Researcher: The target is an anti-sigma factor antagonist from Streptosporangiales, and the surface our 64-residue minibinder covers is mostly helical, with small and hydrophobic residues bordered by basic ones.

Target: MNGVHLSGVLPGRTAGAGQAEEDNMTVTPSAPPSDRIVVKLSGGLDSAAAPALREQLIDVLHRGTGVLVLDLSRVLSCDTAGLAVLIGTQRRARLLGTTISLLAPSPVVAKVLRSTGLDRSFSFCAA

Starting binder: MSKLEKKYKKIVNHELGIPIKDIKDIKAFPNEDGGAYILFEYEDKEYIMYISKNGEVQYNEIDF

Backbone model:
Amino acid sequence: MNGVHLSGVLPGRTAGAGQAEEDNMTVTPSAPPSDRIVVKLSGGLDSAAAPALREQLIDVLHRGTGVLVLDLSRVLSCDTAGLAVLIGTQRRARLLGTTISLLAPSPVVAKVLRSTGLDRSFSFCAA
Amino acid sequence: MSKLEKKYKKIVNHELGIPIKDIKDIKAFPNEDGGAYILFEYEDKEYIMYISKNGEVQYNEIDF
Repeated sequence: MNGVHLSGVLPGRTAGAGQAEEDNMTVTPSAPPSDRIVVKLSGGLDSAAAPALREQLIDVLHRGTGVLVLDLSRVLSCDTAGLAVLIGTQRRARLLGTTISLLAPSPVVAKVLRSTGLDRSFSFCAA
Repeated sequence: MSKLEKKYKKIVNHELGIPIKDIKDIKAFPNEDGGAYILFEYEDKEYIMYISKNGEVQYNEIDF
């Protein structure tokens, strides 16, 4: 592959997306469980948030939980960068023996998940 | 290789400059809005691409 082409013409990168420190797309543990961790996501699941979110989800997975719940109730949008993080996180979780379950995707996010077939690749929690 | 796979490999080739022979494990998910999500492998890396009905493209490596 010509790496120049991928690096020079990558669409989907958004300048100025809110990755301010108050925009906490990071892990928010709800309890100190040994078998379940809940991570609440907020804002846009997009190119601005994706690198930090990916690192934080990797860190959560390496703590060795049986179930990781991603609470999507405050996620307002999702683009290919956000989808890449979700897919990559699921594949890493599968290698580690962790089940990922999605909670409360908005109608917009749920439509994106259906459009990609990812709604068939994830478990979903009841609200 | 199906007609649909050939179609989407041509789109990936046109938009990203990846030779068709190097595109592996392609899967496409056309949506109701006329666009499509396309997953594929290139040089042992995975990618997700969205192409809108108007030809606008976004894509990202799936890094895990």

How do they meet?

Modeller: The binder lays a four-stranded sheet across target T80, L83, A84, S115 and T116, while its tail reaches target I87, R54 and R91. All structures and binding changes here are computed predictions, not measurements.

Researcher: What do the binder substitutions N31Q and N60S do together?

Modeller: N31 rests against target S115, and N60 hydrogen-bonds to target T80 and the A81 backbone. The pair is predicted to improve binding and is carried forward. S60 keeps both bonds and Q31 gains one to S115, which may outweigh a lost salt bridge between binder D33 and target K111.

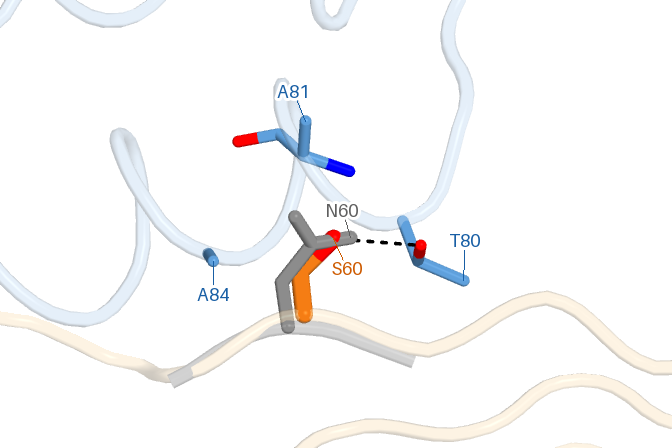
N60S beside target T80, A81 and A84, with the old side chain gray, the new one orange and target residues blue. Only one of the repeated predictions is pictured each time, with dashes for its possible hydrogen bonds; the text counts only contacts that most of the models share.

Researcher: Building on that, what about F29L with E32Q?

Modeller: F29 packs against target T116, and E32 forms a salt bridge with target K111. Predicted affinity decreases sharply. L29 still meets T116, but neutral Q32 hardly reaches K111. Losing the charge pair and the aromatic ring could both matter.

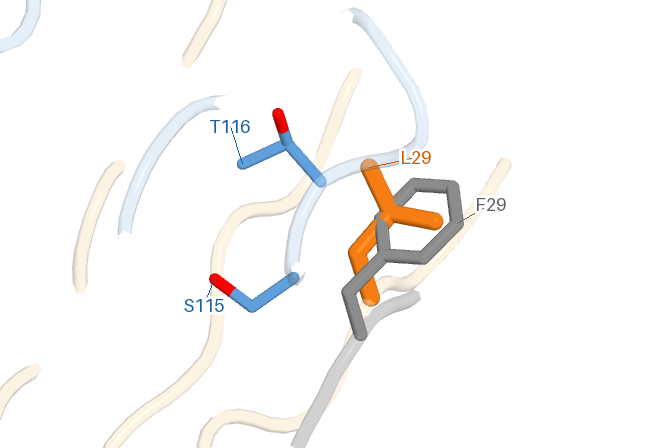
F29L near target S115 and T116.

Researcher: And S60W with F64Y?

Modeller: S60 bonds to target T80 and A81, while F64 lies against target R91, R92 and L95. This variant is expected to be a weaker binder. Y64 trades R92 for G88. W60 reaches target S47 but loses serine's hydrogen bonds, and binder Q58 leaves T80, suggesting that bulk disrupts this polar cluster.

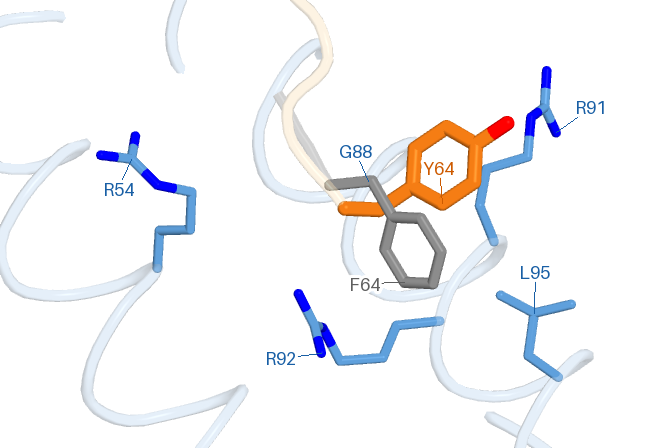
F64Y among target R54, G88, R91, R92 and L95.

Researcher: Suppose F64Y comes with I62N instead?

Modeller: I62 sits on target A84 and I87, and F64 on R91, R92 and L95. By the model, this variant is far less likely to bind. Y64 touches just G88 and R91. N62 keeps its neighbours, but an amide probably suits that nonpolar patch poorly.

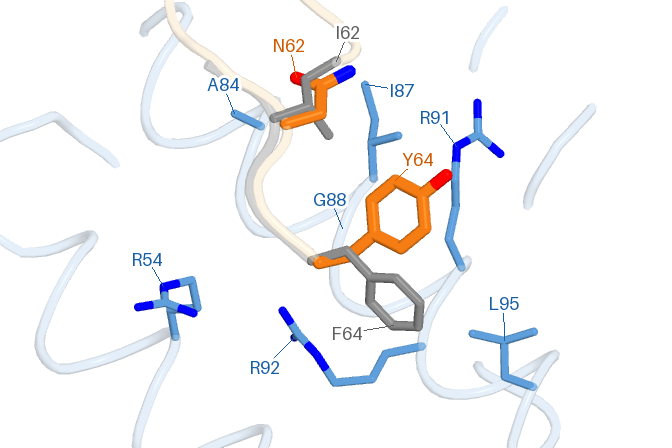
F64Y and I62N with target R54, A84, I87, G88, R91, R92 and L95.

Researcher: How do Y59A and D63E fare?

Modeller: Y59 only grazes target T80, whereas D63 holds target R54 by a salt bridge and a backbone hydrogen bond. Predicted affinity increases, making this the best design so far. A59 stays peripheral and E63 merely leans on R54, so the benefit may be indirect: binder Q58 gains a hydrogen bond to target D79, and binder Y37 and E32 add packing on target T80 and K111.

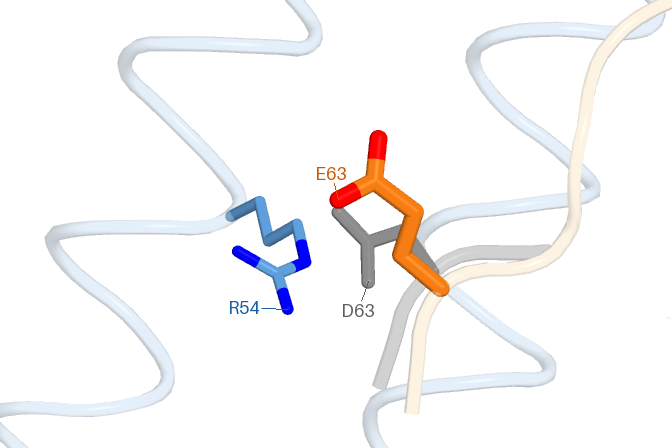
D63E next to target R54.

Researcher: What happens with Q58F and S60F?

Modeller: Q58 hydrogen-bonds to target D79 and T80, and S60 to T80 and A81. The substitutions are predicted to impair binding severely. F58 almost loses touch with T80, and F60 packs on S47, T80 and A81. Phenylalanine side chains cannot replace those hydrogen bonds, which likely explains the drop.

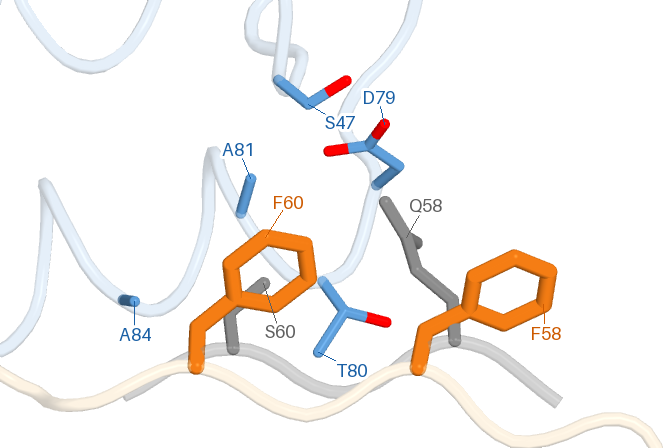
S60F and Q58F around target S47, D79, T80, A81 and A84.

Researcher: What about E63W alone?

Modeller: E63 rests on target R54. With tryptophan there, predicted affinity decreases. W63 also lies against R54, but binder F64 loses its backbone hydrogen bond to target R92. The ring may displace the tail, and it removes a negative charge near an arginine.

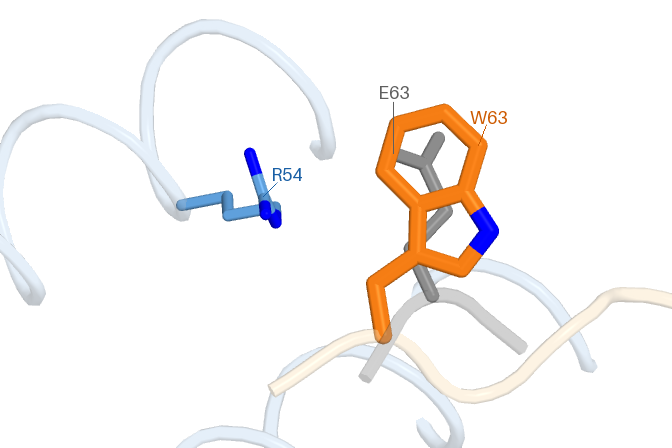
E63W beside target R54.

Researcher: And F29L by itself?

Modeller: In the best design so far, F29 touches target S115 and T116. The model makes the leucine variant less likely to bind. L29 retains only T116, so the broad phenyl ring seems to cover this spot better.

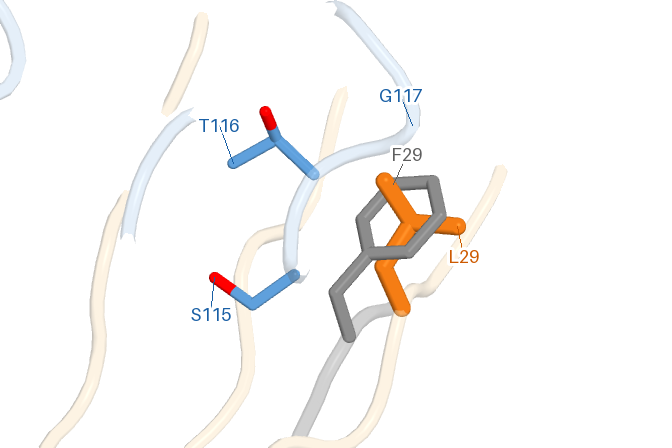
F29L with target S115, T116 and G117.

Researcher: How about F29H with I62Y?

Modeller: F29 covers target S115 and T116, and I62 covers target A84 and I87. A much weaker binder is expected. The model cannot place it reliably on the target, so there are no trustworthy contacts to explain why.

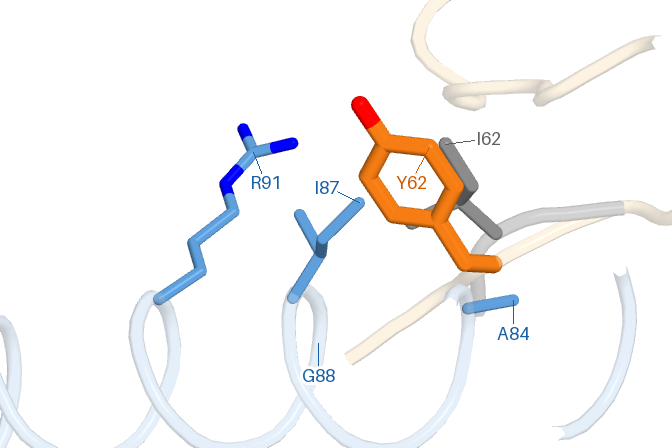
I62Y with target A84, I87, G88 and R91.

Researcher: What do E32D and I48M do?

Modeller: E32 packs and pairs its charge with target K111, while I48 sits on target T80, L83 and A84. Together they are predicted to impair binding. D32 keeps the salt bridge without the packing, and M48 loses A84, so either may loosen the fit.

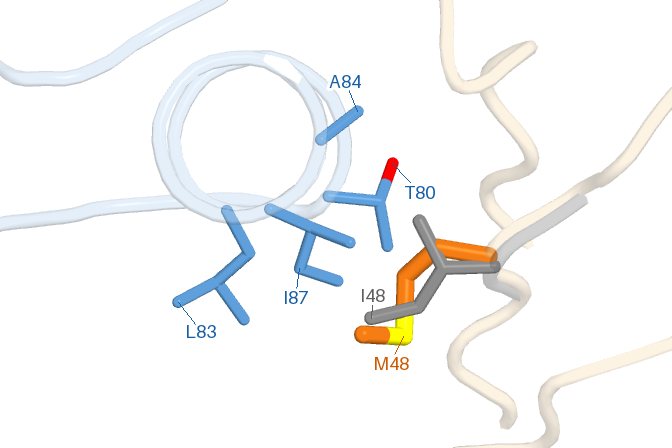
I48M against target T80, L83, A84 and I87.

Researcher: And I48L with Q58L?

Modeller: I48 contacts target T80, L83 and A84, and Q58 bonds to target D79 and T80. Predicted affinity decreases greatly. L48 misses A84, L58 only packs on T80, and binder Y37 leaves T80. As with phenylalanine, losing glutamine's hydrogen bonds is a plausible contributor.

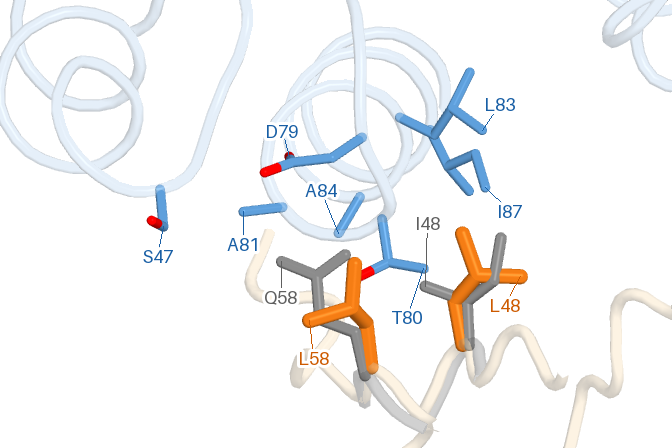
I48L and Q58L near target S47, D79, T80, A81, L83, A84 and I87.

Researcher: What about E46D with F64D?

Modeller: E46 forms a salt bridge with target R91. F64 lies on target R91 and L95, its backbone bonded to R92. This variant is expected to be a stronger binder and becomes the best design so far. D46 keeps its bridge, while D64 adds another to R91 and a backbone bond to target R54. Extra negative charge plausibly suits these arginines, though neither substitution is isolated.

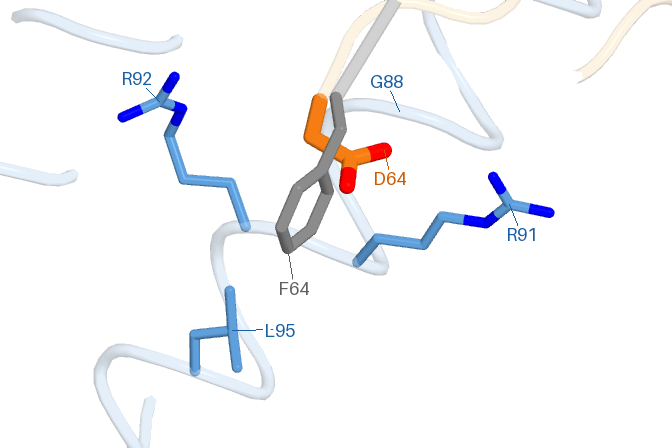
F64D beside target G88, R91, R92 and L95.

Researcher: What does I48T do to that design?

Modeller: I48 still lies over target T80, L83 and A84. Threonine is predicted to impair binding heavily. T48 keeps all three and even hydrogen-bonds to the T80 backbone, although binder Y37 loses T80. One bond probably cannot repay putting a smaller, polar side chain in a hydrophobic site.

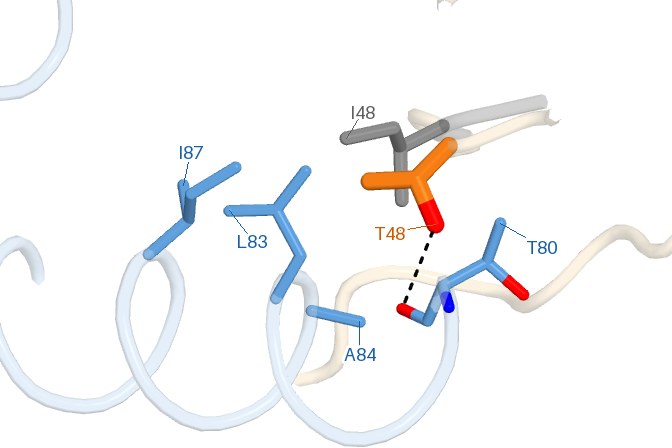
I48T over target T80, L83, A84 and I87.

Researcher: And L39M with I62L?

Modeller: L39 scarcely reaches target I87, while I62 packs on A84 and I87. The variant is much less likely to bind, by the model. M39 finds target L118 and L62 keeps isoleucine's partners, but binder I48 loses target A84, E63 loses R54, and D64 loses its bond to R92. Leucine's different branching may shift the tail, though M39 could share the blame.

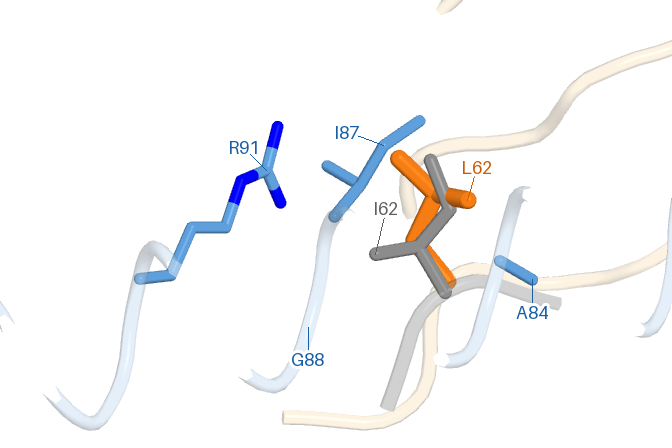
I62L with target A84, I87, G88 and R91.

Researcher: What about L39F alone?

Modeller: L39 offers only that marginal contact with target I87. Predicted affinity increases, and the substitution is kept. F39 packs against target T116, probably filling space that leucine leaves open, even though binder I48 loses target A84.

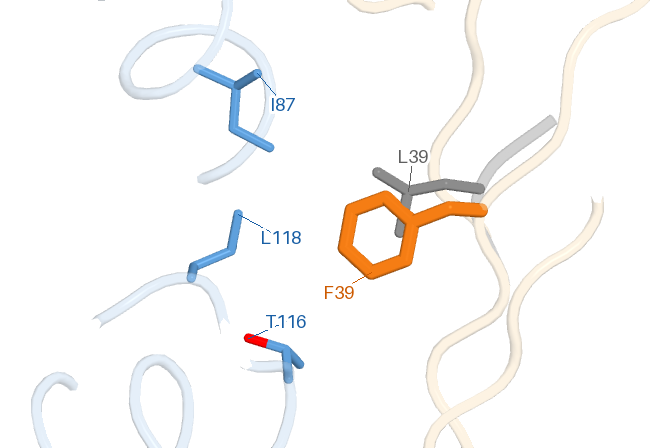
L39F among target I87, T116 and L118.

Researcher: How do S60N and D64F fare?

Modeller: S60 bonds to target T80 and A81. D64 has a salt bridge to target R91 and backbone bonds to R54 and R92. Predicted affinity is essentially unchanged, so S60 and D64 stay. N60 makes the same bonds as serine, and F64 keeps the backbone bonds, trading the bridge for packing on target L95. Binder I48 also regains target A84. Both positions may accept either residue, unless opposing effects cancel.

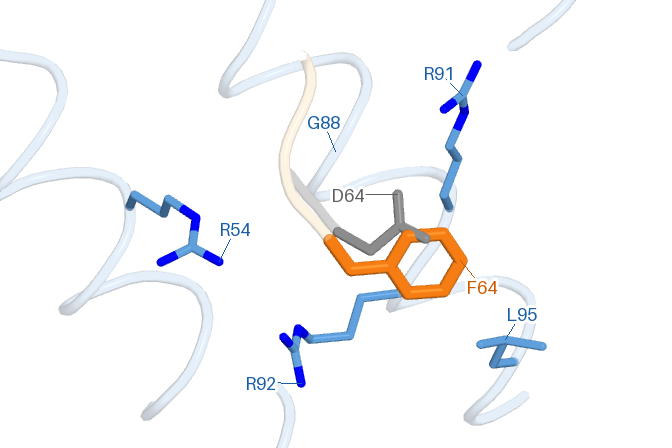
D64F with target R54, G88, R91, R92 and L95.

Researcher: And F29Y with M49Y?

Modeller: F29 packs on target T116, and M49 just brushes target T80. The result is expected to be a weaker binder. Both tyrosines keep those contacts and binder I48 regains target A84, so the contacts do not explain the decline.

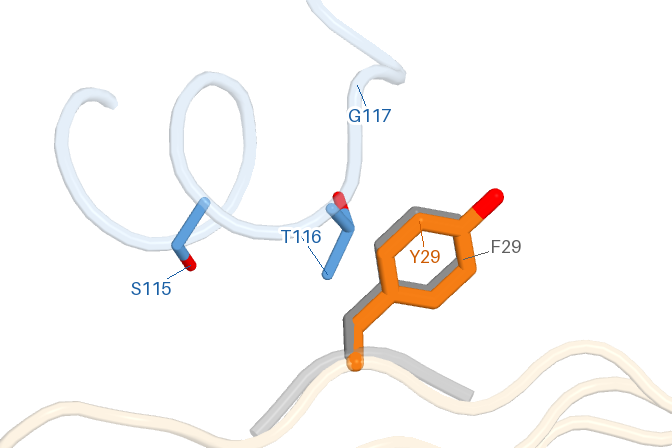
F29Y near target S115, T116 and G117.

Researcher: Which design comes out best overall?

Modeller: The one carrying N31Q, L39F, E46D, Y59A, N60S, D63E and F64D. Its interface is modelled with confidence, and it is predicted to bind far better than the starting design.

Final binder: MSKLEKKYKKIVNHELGIPIKDIKDIKAFPQEDGGAYIFFEYEDKDYIMYISKNGEVQASEIED

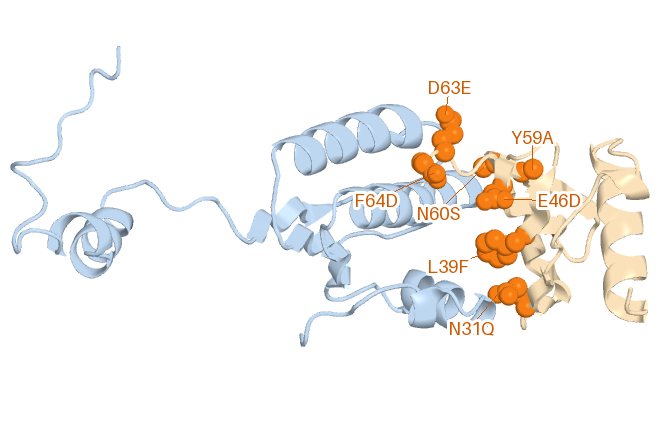
The final complex, with the target pale blue, the binder pale orange and side chains that differ from the start as orange spheres.

Researcher: So what does this target want from a binder?

Modeller: The predictions favor a hydrophobic centre with polar edges. Binder I48 covers target T80 and L83, and I62 covers A84 and I87. Binder F29, Y37 and F39 gather around target T116, with Q31 bonding to S115 alongside. Target D79, T80 and A81 suit hydrogen-bonding partners: glutamine at binder position 58, and serine or asparagine at 60. Acids at binder positions 46 and 63 pair with target R91 and R54, while 64 appears to accept aspartate or phenylalanine.

The predictions disfavor leucine at binder position 29, threonine at 48 and tryptophan at 63. On the less direct evidence of paired substitutions, they also argue against hydrophobic residues at 58, large rings at 60, and replacing either isoleucine, even with leucine.